Q: What chemical problem does this PAS domain-containing protein from Dongia pose for a nanobody?

A: Its site mixes aromatic and aliphatic side chains with charged ones, so a binder must cover oily surface without stranding polar groups away from water. All structures and binding changes here are computed predictions, not measurements.

Q: Here is the target: MTSETPDLPETPPSLIEQLHAYWLGLAGGATPERAQFDPGAVKPLLPYICIVDFEDQPFRVRYRLSGSKVDEMNGFNLTGRYLDDIVRADPTGGGQHILDHYRKCWETGQPSFSSYLWPTKAGDQLGVRFAMFPLKLNGRVRQCIGIEDWEETFDPIVETIVPFSEKGGEGQ

And the starting nanobody: QLQLVESGGGLVQAGGSLRLSCTASGSLGNMGWFRQGPGKEREFVAVILRRGDATYYVDSVKGRFTISRDNAKNTLYLQMNSLKSEDTAVYYCAALTFLPLLPVYWGKGTRVTVSS

Here is the predicted structure of the unmutated complex.
């Protein structure tokens, strides 16, 4: 049996996979500083992300900015709004799972990945995959990049490792 | 801030029809209808996504209710046919955010009463 590696599949990596590979390369898997995040390196992804600020005492998640496609799809701007307030105000009980994953990012400094079915129970369901990538300000986890992708746009068995650029080995 | 105003509620006999409207002060994104029956929690009814106009419904209304929108008028609709007494509720229009997909702005509601 030959050990030749087959060509990469025609399916391109998902937006989440691309952002994950970029994030890993910034500080060798450690939590990067926000200053290391170069928007020019990920221009095609920028329309689809948000950045949130973390606050402590108490823990809160505040939208700092959102990509142009996110704003277009919303039809309104979320900047300055608190996700914890939105979740608390939702009488249908959705969104706590998302807030819990942001807290995990804040506590661990590591990316968080999950999915949810919306609405959460009886009826038609829409699968949404999400990922969160924390960033430091002055050595402390203070921000996070959020990205969602709709499950229908991902083949669940396509978890191809995408080669990523590493920054030099200078201790980032 | 996005403002949402529902209209079209009223009293209707079982088996009848009503059409609800929701006018937004700005462009429509992902939009939905929710309802709260007497003594019950607010529940999902239907959503229409901005991309592709994909629609999703709670099982209890499938085949009877149709969500739609007119982007030029910034108006969301809910056509309710074959109404049942259990459809009695205050119906709320909601705008949903992307990242995450959650209701963020709510209208004040319009009451639908289905009598038998």
């Amino acid at each position: 049996m030959t050990s030749e590696t087959p060509d990469l599949p025609e399916t391109p990596p998902s937006l989440i996979e691309q952002l994950h590979a970029y994030w890993l390369g910034l500080a060798g898997g450690a939590t990067p500083e926000r200053a290391q995040f170069d928007p020019g390196a990920v221009k095609p992804l920028l329309p689809y992300i948000c950045i949130v600020d973390f606050e402590d005492q108490p823990f809160r998640v505040r939208y700092r900015l959102s990509g142009s496609k996110v704003d277009e799809m919303n039809g309104f701007n979320l900047t300055g709004r608190y996700l914890d307030d939105i979740v608390r105000a939702d009488p249908t009980g959705g969104g706590q799972h998302i807030l819990d994953h942001y807290r995990k990012c804040w506590e661990t400094g590591q990316p968080s990945f999950s999915s949810y079915l919306w609405p959460t129970k009886a009826g038609d369901q829409l699968g949404v995959r999400f990922a969160m990538f924390p960033l430091k300000l002055n050595g402390r986890v203070r921000q996070c990049i959020g990205i969602e992708d709709w499950e229908e746009t991902f083949d669940p068995i396509v978890e191809t490792i995408v080669p990523f650029s590493e920054k030099g080995g200078e201790g980032q | 801030q996005l403002q949402l105003v529902e209209s079209g509620g009223g009293l209707v006999q079982a088996g009848g029809s009503l059409r609800l409207s929701c006018t937004a002060s700005g462009s429509l994104g992902n939009m939905g209808w929710f309802r709260q029956g007497p003594g019950k929690e607010r529940e999902f009814v239907a959503v229409i996504l901005r991309r592709g106009d994909a629609t999703y419904y709670v099982d209890s209304v499938k085949g009877r209710f149709t969500i739609s929108r007119d982007n030029a008028k910034n108006t969301l609709y809910l056509q309710m046919n074959s109404l049942k007494s259990e459809d009695t509720a205050v119906y709320y229009c909601a705008a949903l955010t992307f990242l995450p997909l959650l209701p963020v702005y709510w209208g004040k509601g319009t009451r639908v009463t289905v009598s038998s």

Numbering runs sequentially along each chain, and each variant mutates the best binder so far, the reference. Is Tyr56→His/Leu96→Met predicted to bind more poorly than the start?

A: Yes, more poorly. Tyr56, beside CDR2, lies against target Asp124, Gln125 and Leu126, while Leu96 in CDR3 meets target Trp118. The variant has no reliable placement, and neither mutation can be blamed alone.

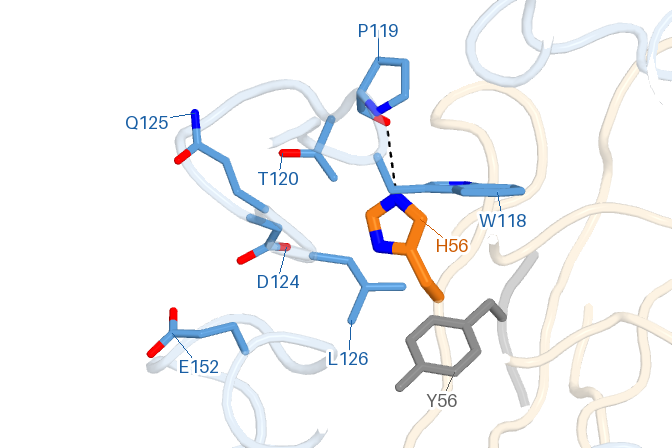
Tyr56→His, with the old side chain gray, the new one orange, and target residues including Trp118, Asp124 and Leu126 blue. Dashes in these pictures mark polar contacts in a single prediction; a bond that most other predictions lack is treated as absent in the text.

Q: Does Val104→Leu in CDR3 make a weaker predicted binder?

A: No, a stronger one, which becomes the reference. Leucine keeps valine's contacts with target Phe76 and Ile86 and also reaches Arg81, suggesting that its extra length fills spare room. Binder Asn30 also gains a backbone hydrogen bond with target Met73.

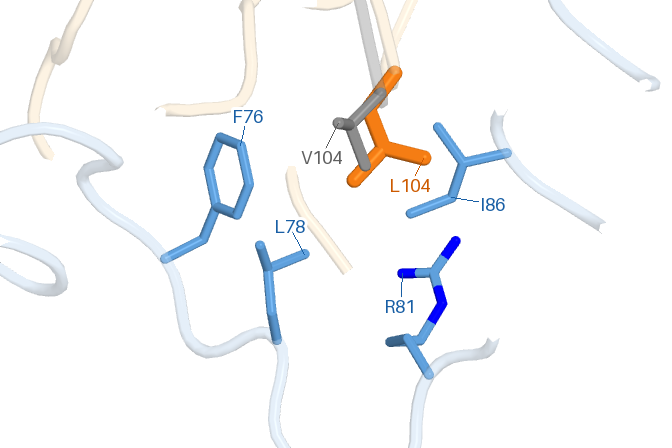
Val104→Leu beside target Phe76, Arg81 and Ile86.

Q: In the model, does Leu49→Phe in CDR2 tighten or loosen the complex?

A: Neither, so leucine stays. The ring keeps the contact with target Trp150 and adds Leu126 and Thr153, but touching more surface brings no clear gain.

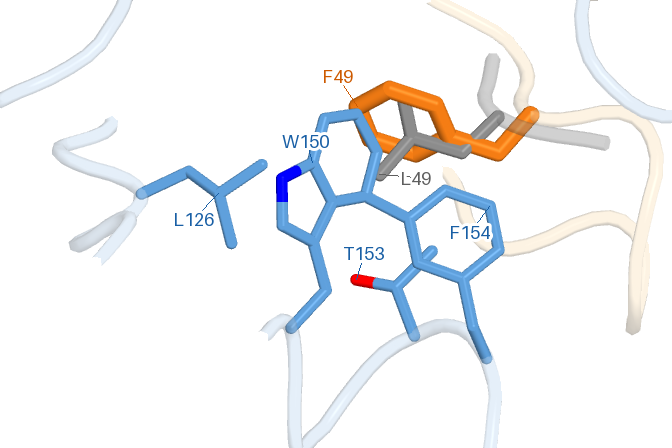
Leu49→Phe near target Leu126, Trp150 and Thr153.

Q: Does Thr97→Ile/Leu99→Lys improve predicted binding?

A: No, it is a large regression. In CDR3, Thr97 rests on target Phe76 and Leu78, while Leu99 nestles among target residues including Ile49, Cys50, Val70 and Ile147. The variant cannot be placed confidently. Burying lysine's charge is plausibly costly, though isoleucine may contribute.

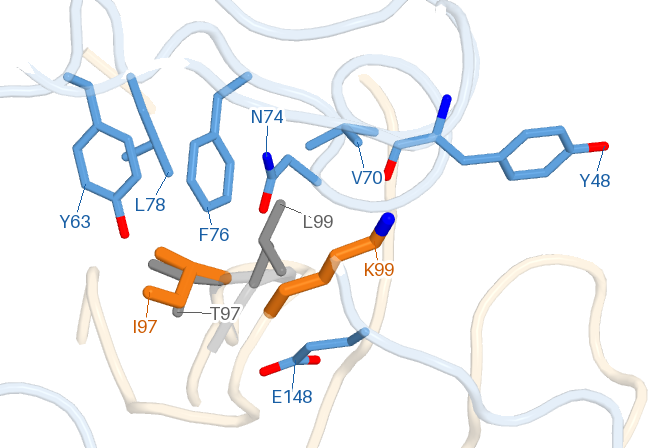
Thr97→Ile/Leu99→Lys laid onto the earlier pose, with target Val70, Phe76 and Glu148.

Q: Is Tyr56→Phe/Tyr105→Phe expected to bind less well than the reference?

A: No, about as well, and both tyrosines stay. Phe56 retains the contacts with target Asp124 through Leu126. At the end of CDR3, Phe105 still meets target Phe76 and leans against Arg81 instead of hydrogen bonding to it. Both hydroxyls appear dispensable.

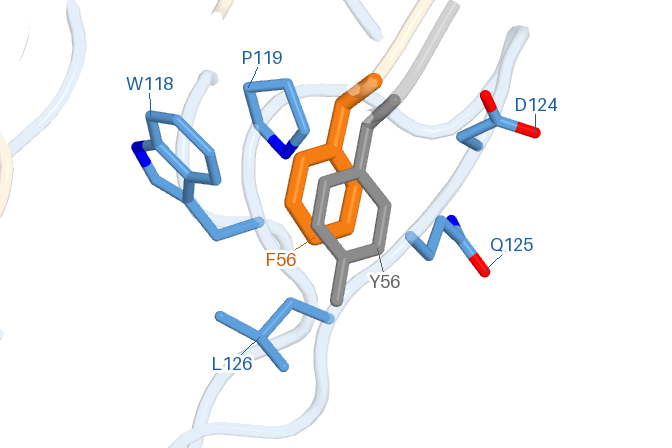
Tyr56→Phe alongside target Asp124, Gln125 and Leu126.

Q: Does Gly29→His/Pro103→Val give the target a stronger predicted partner?

A: No, a far weaker one. Gly29 in CDR1 only grazes target Met73, Asn74 and Gly75, and Pro103 in CDR3 touches target Asp90. No dependable arrangement emerges for the variant. Glycine and proline both shape backbones, so either replacement might distort a loop.

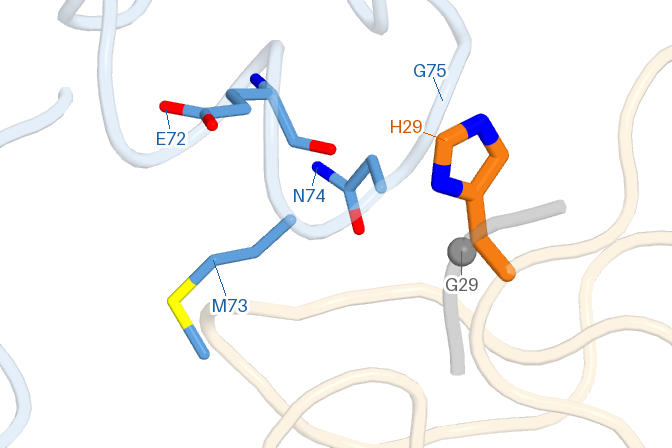
Gly29→His near target Met73, Asn74 and Gly75.

Q: Is it true that Tyr105→Gln binds more poorly in the model?

A: Yes, it does. Glutamine loses the contact with target Phe76 and merely brushes Arg81, and binder Thr97 loses Phe76 too. Since phenylalanine is tolerated here, the ring seems to be what matters.

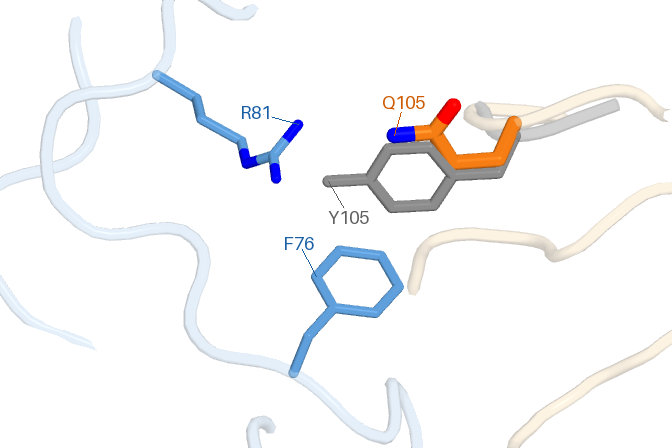
Tyr105→Gln with target Phe76 and Arg81.

Q: Does Thr97→Tyr weaken predicted binding?

A: Yes, greatly. Threonine fits against target Phe76 and Leu78, whereas the tyrosine variant has no trustworthy placement. The space may be too tight for a ring.

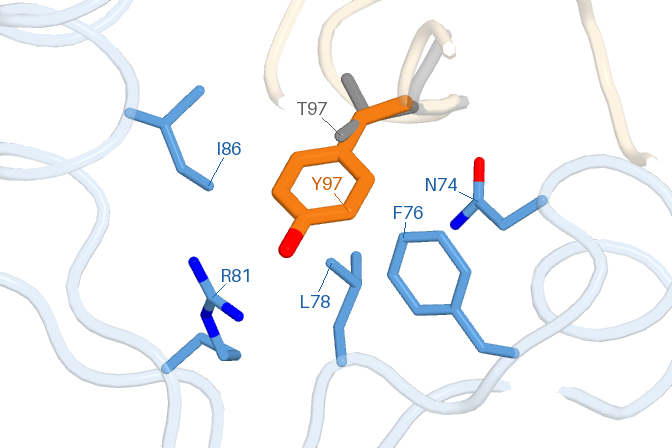
Thr97→Tyr among target Asn74, Phe76 and Leu78.

Q: Does Leu96→Glu/Leu101→Asn tighten or loosen the modelled complex?

A: It loosens it severely. Both CDR3 leucines touch target Trp118, and Leu101 also meets Trp150. The new contacts are uncertain, but polar side chains probably suit these aromatic surfaces poorly. Each mutation's share is unknown.

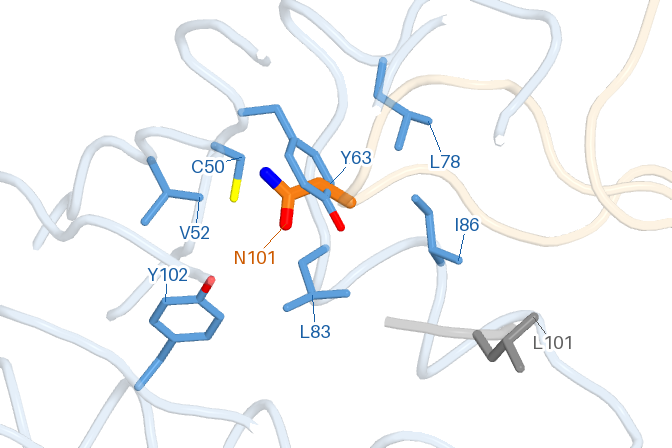
Leu101→Asn laid onto the earlier pose, with target Tyr63, Leu83 and Tyr102.

Q: Is Leu102→Val a predicted improvement?

A: No, a large regression. This CDR3 leucine lies against target Ile86, Gly94 and Gly95, and with valine the model finds no convincing fit. A shorter side chain, branched nearer the backbone, may fail to reach that surface.

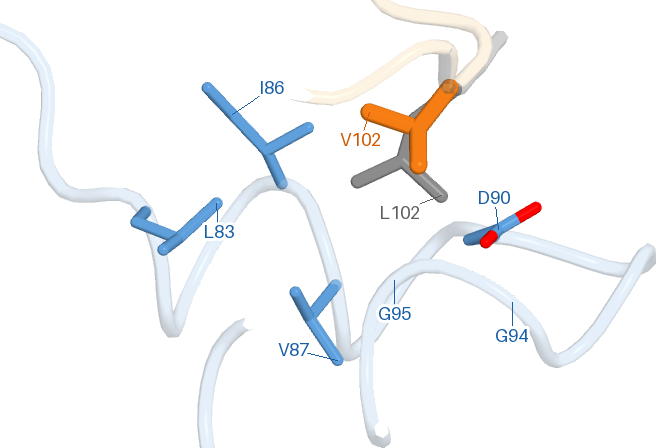
Leu102→Val near target Ile86, Gly94 and Gly95.

Q: Is Leu101→Phe computed to bind less well?

A: No, better, and it joins Leu104 in the reference. The ring keeps target Trp118 and Trp150 and adds Leu126 and Val128. The backbone hydrogen bond to target Tyr116 survives, though that to Trp118 goes. Binder Phe44, Tyr56 and Phe98 also gain contacts. Fuller occupation of a hydrophobic pocket is a likely explanation.

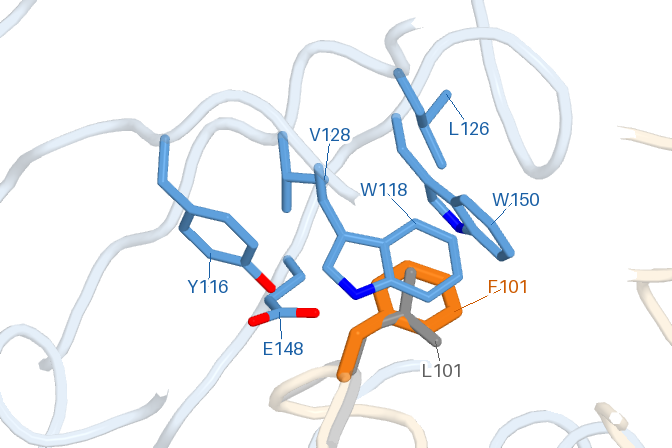
Leu101→Phe among target Trp118, Leu126, Val128 and Trp150.

Q: Does Tyr105→Glu make a stronger partner in the model?

A: No, a much weaker one. Glutamate forms a salt bridge with target Arg81 but gives up Phe76. Although binder Phe101 gains a backbone hydrogen bond, framework contacts with target Pro91, Thr92 and Pro119 disappear. Charge pairing apparently cannot replace the ring.

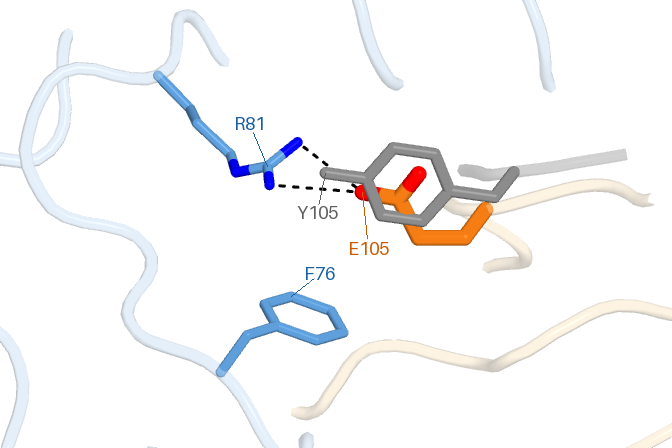
Tyr105→Glu with target Phe76 and Arg81.

Q: Is Pro103→Ala/Tyr105→Glu predicted to bind more poorly than the reference?

A: Yes, far more poorly. It replaces the proline against target Asp90 and the ring against Phe76, leaving no reliable complex. Glu105 is already very damaging alone, so this says little about alanine.

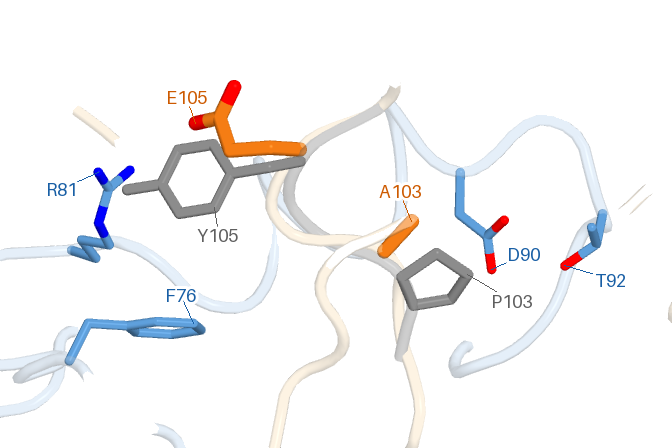
Pro103→Ala/Tyr105→Glu laid onto the earlier pose, with target Phe76, Arg81 and Asp90.

Q: Does Phe98→Ser/Pro100→Trp make a weaker predicted binder?

A: Yes, much weaker. In mid-CDR3, Phe98 contacts target Val70, Met73, Glu148 and Trp150, and Pro100 meets target Leu83 and Ile98. The variant's placement is unresolved. Losing the phenyl ring could be costly, but this pair cannot separate the mutations.

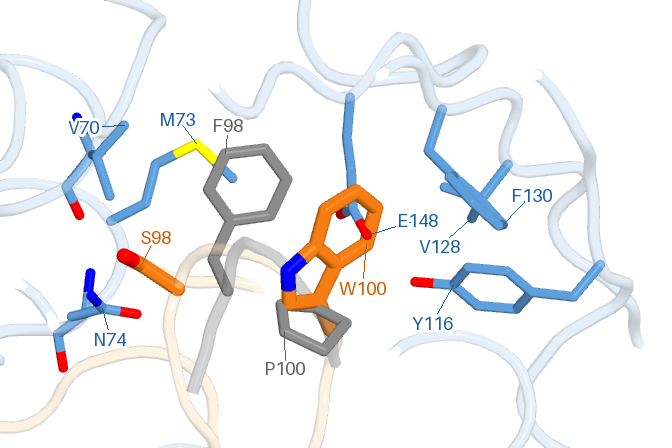
Phe98→Ser/Pro100→Trp laid onto the earlier pose, with target Val70, Met73 and Phe130.

Q: Does Arg50→Ser/Pro100→Trp tighten or loosen the modelled complex?

A: It tightens it, and both mutations are kept. Arg50 in CDR2 lies against target Glu72 and Met73, whereas serine just skims Met73. Trp100 gives up target Leu83, keeps Ile98, and reaches Tyr102, Phe130, Met132 and Glu148, with a backbone hydrogen bond to the last. Binder Phe98 and Leu99 shed some contacts, including Leu99's hydrogen bond to target Tyr63.

Tryptophan plausibly fills a roomy cavity, though neither mutation is tested alone. Its acceptance here suggests that Ser98 is the previous variant's problem.

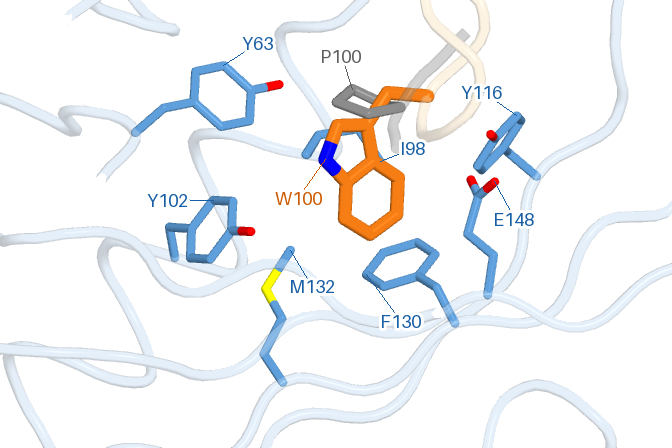
Pro100→Trp among target Ile98, Tyr102, Phe130 and Met132.

Q: Does Trp100→Gly/Phe101→Pro improve predicted binding?

A: No, it is a large regression. The rings facing target Phe130 and Trp118, respectively, both vanish, and no credible placement remains. Lost packing and an altered backbone could both contribute.

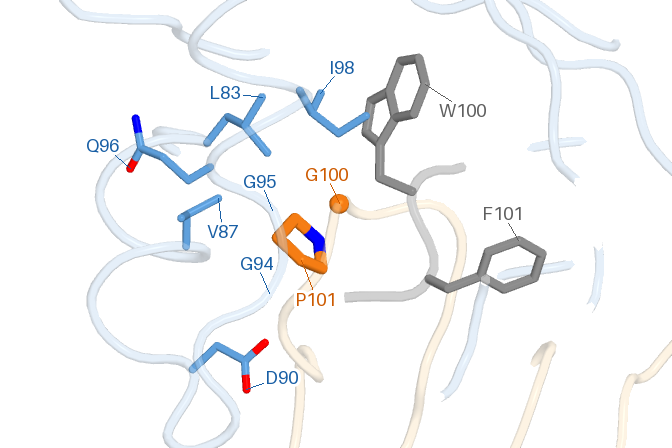
Trp100→Gly/Phe101→Pro laid onto the earlier pose, with target Leu83, Gly95 and Ile98.

Q: Which design comes out best overall?

A: The one carrying Arg50→Ser/Pro100→Trp/Leu101→Phe/Val104→Leu. It is predicted to bind far better than the start, with moderate confidence in its interface.

Its sequence is: QLQLVESGGGLVQAGGSLRLSCTASGSLGNMGWFRQGPGKEREFVAVILSRGDATYYVDSVKGRFTISRDNAKNTLYLQMNSLKSEDTAVYYCAALTFLWFLPLYWGKGTRVTVSS

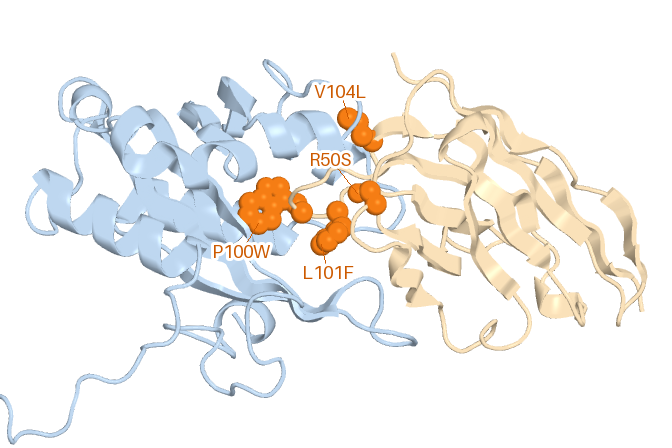
The final complex, with the target pale blue, the binder pale orange and the changed side chains as orange spheres.

Q: What does this target want from a binder?

A: The predictions favor a largely hydrophobic CDR3 carrying the interface: phenylalanine at 101, leucine at 102 and 104, and an aromatic ring at 105. On the less direct evidence of paired mutations, they also favor Leu96, Phe98, Leu99, Trp100 together with Ser50, and tyrosine or phenylalanine at 56.

They disfavor charged or polar replacements for these hydrophobic side chains, even where a salt bridge forms. Size must suit the position too: added bulk is favored at 101 and 104, but tyrosine at 97 and the shorter valine at 102 are best avoided.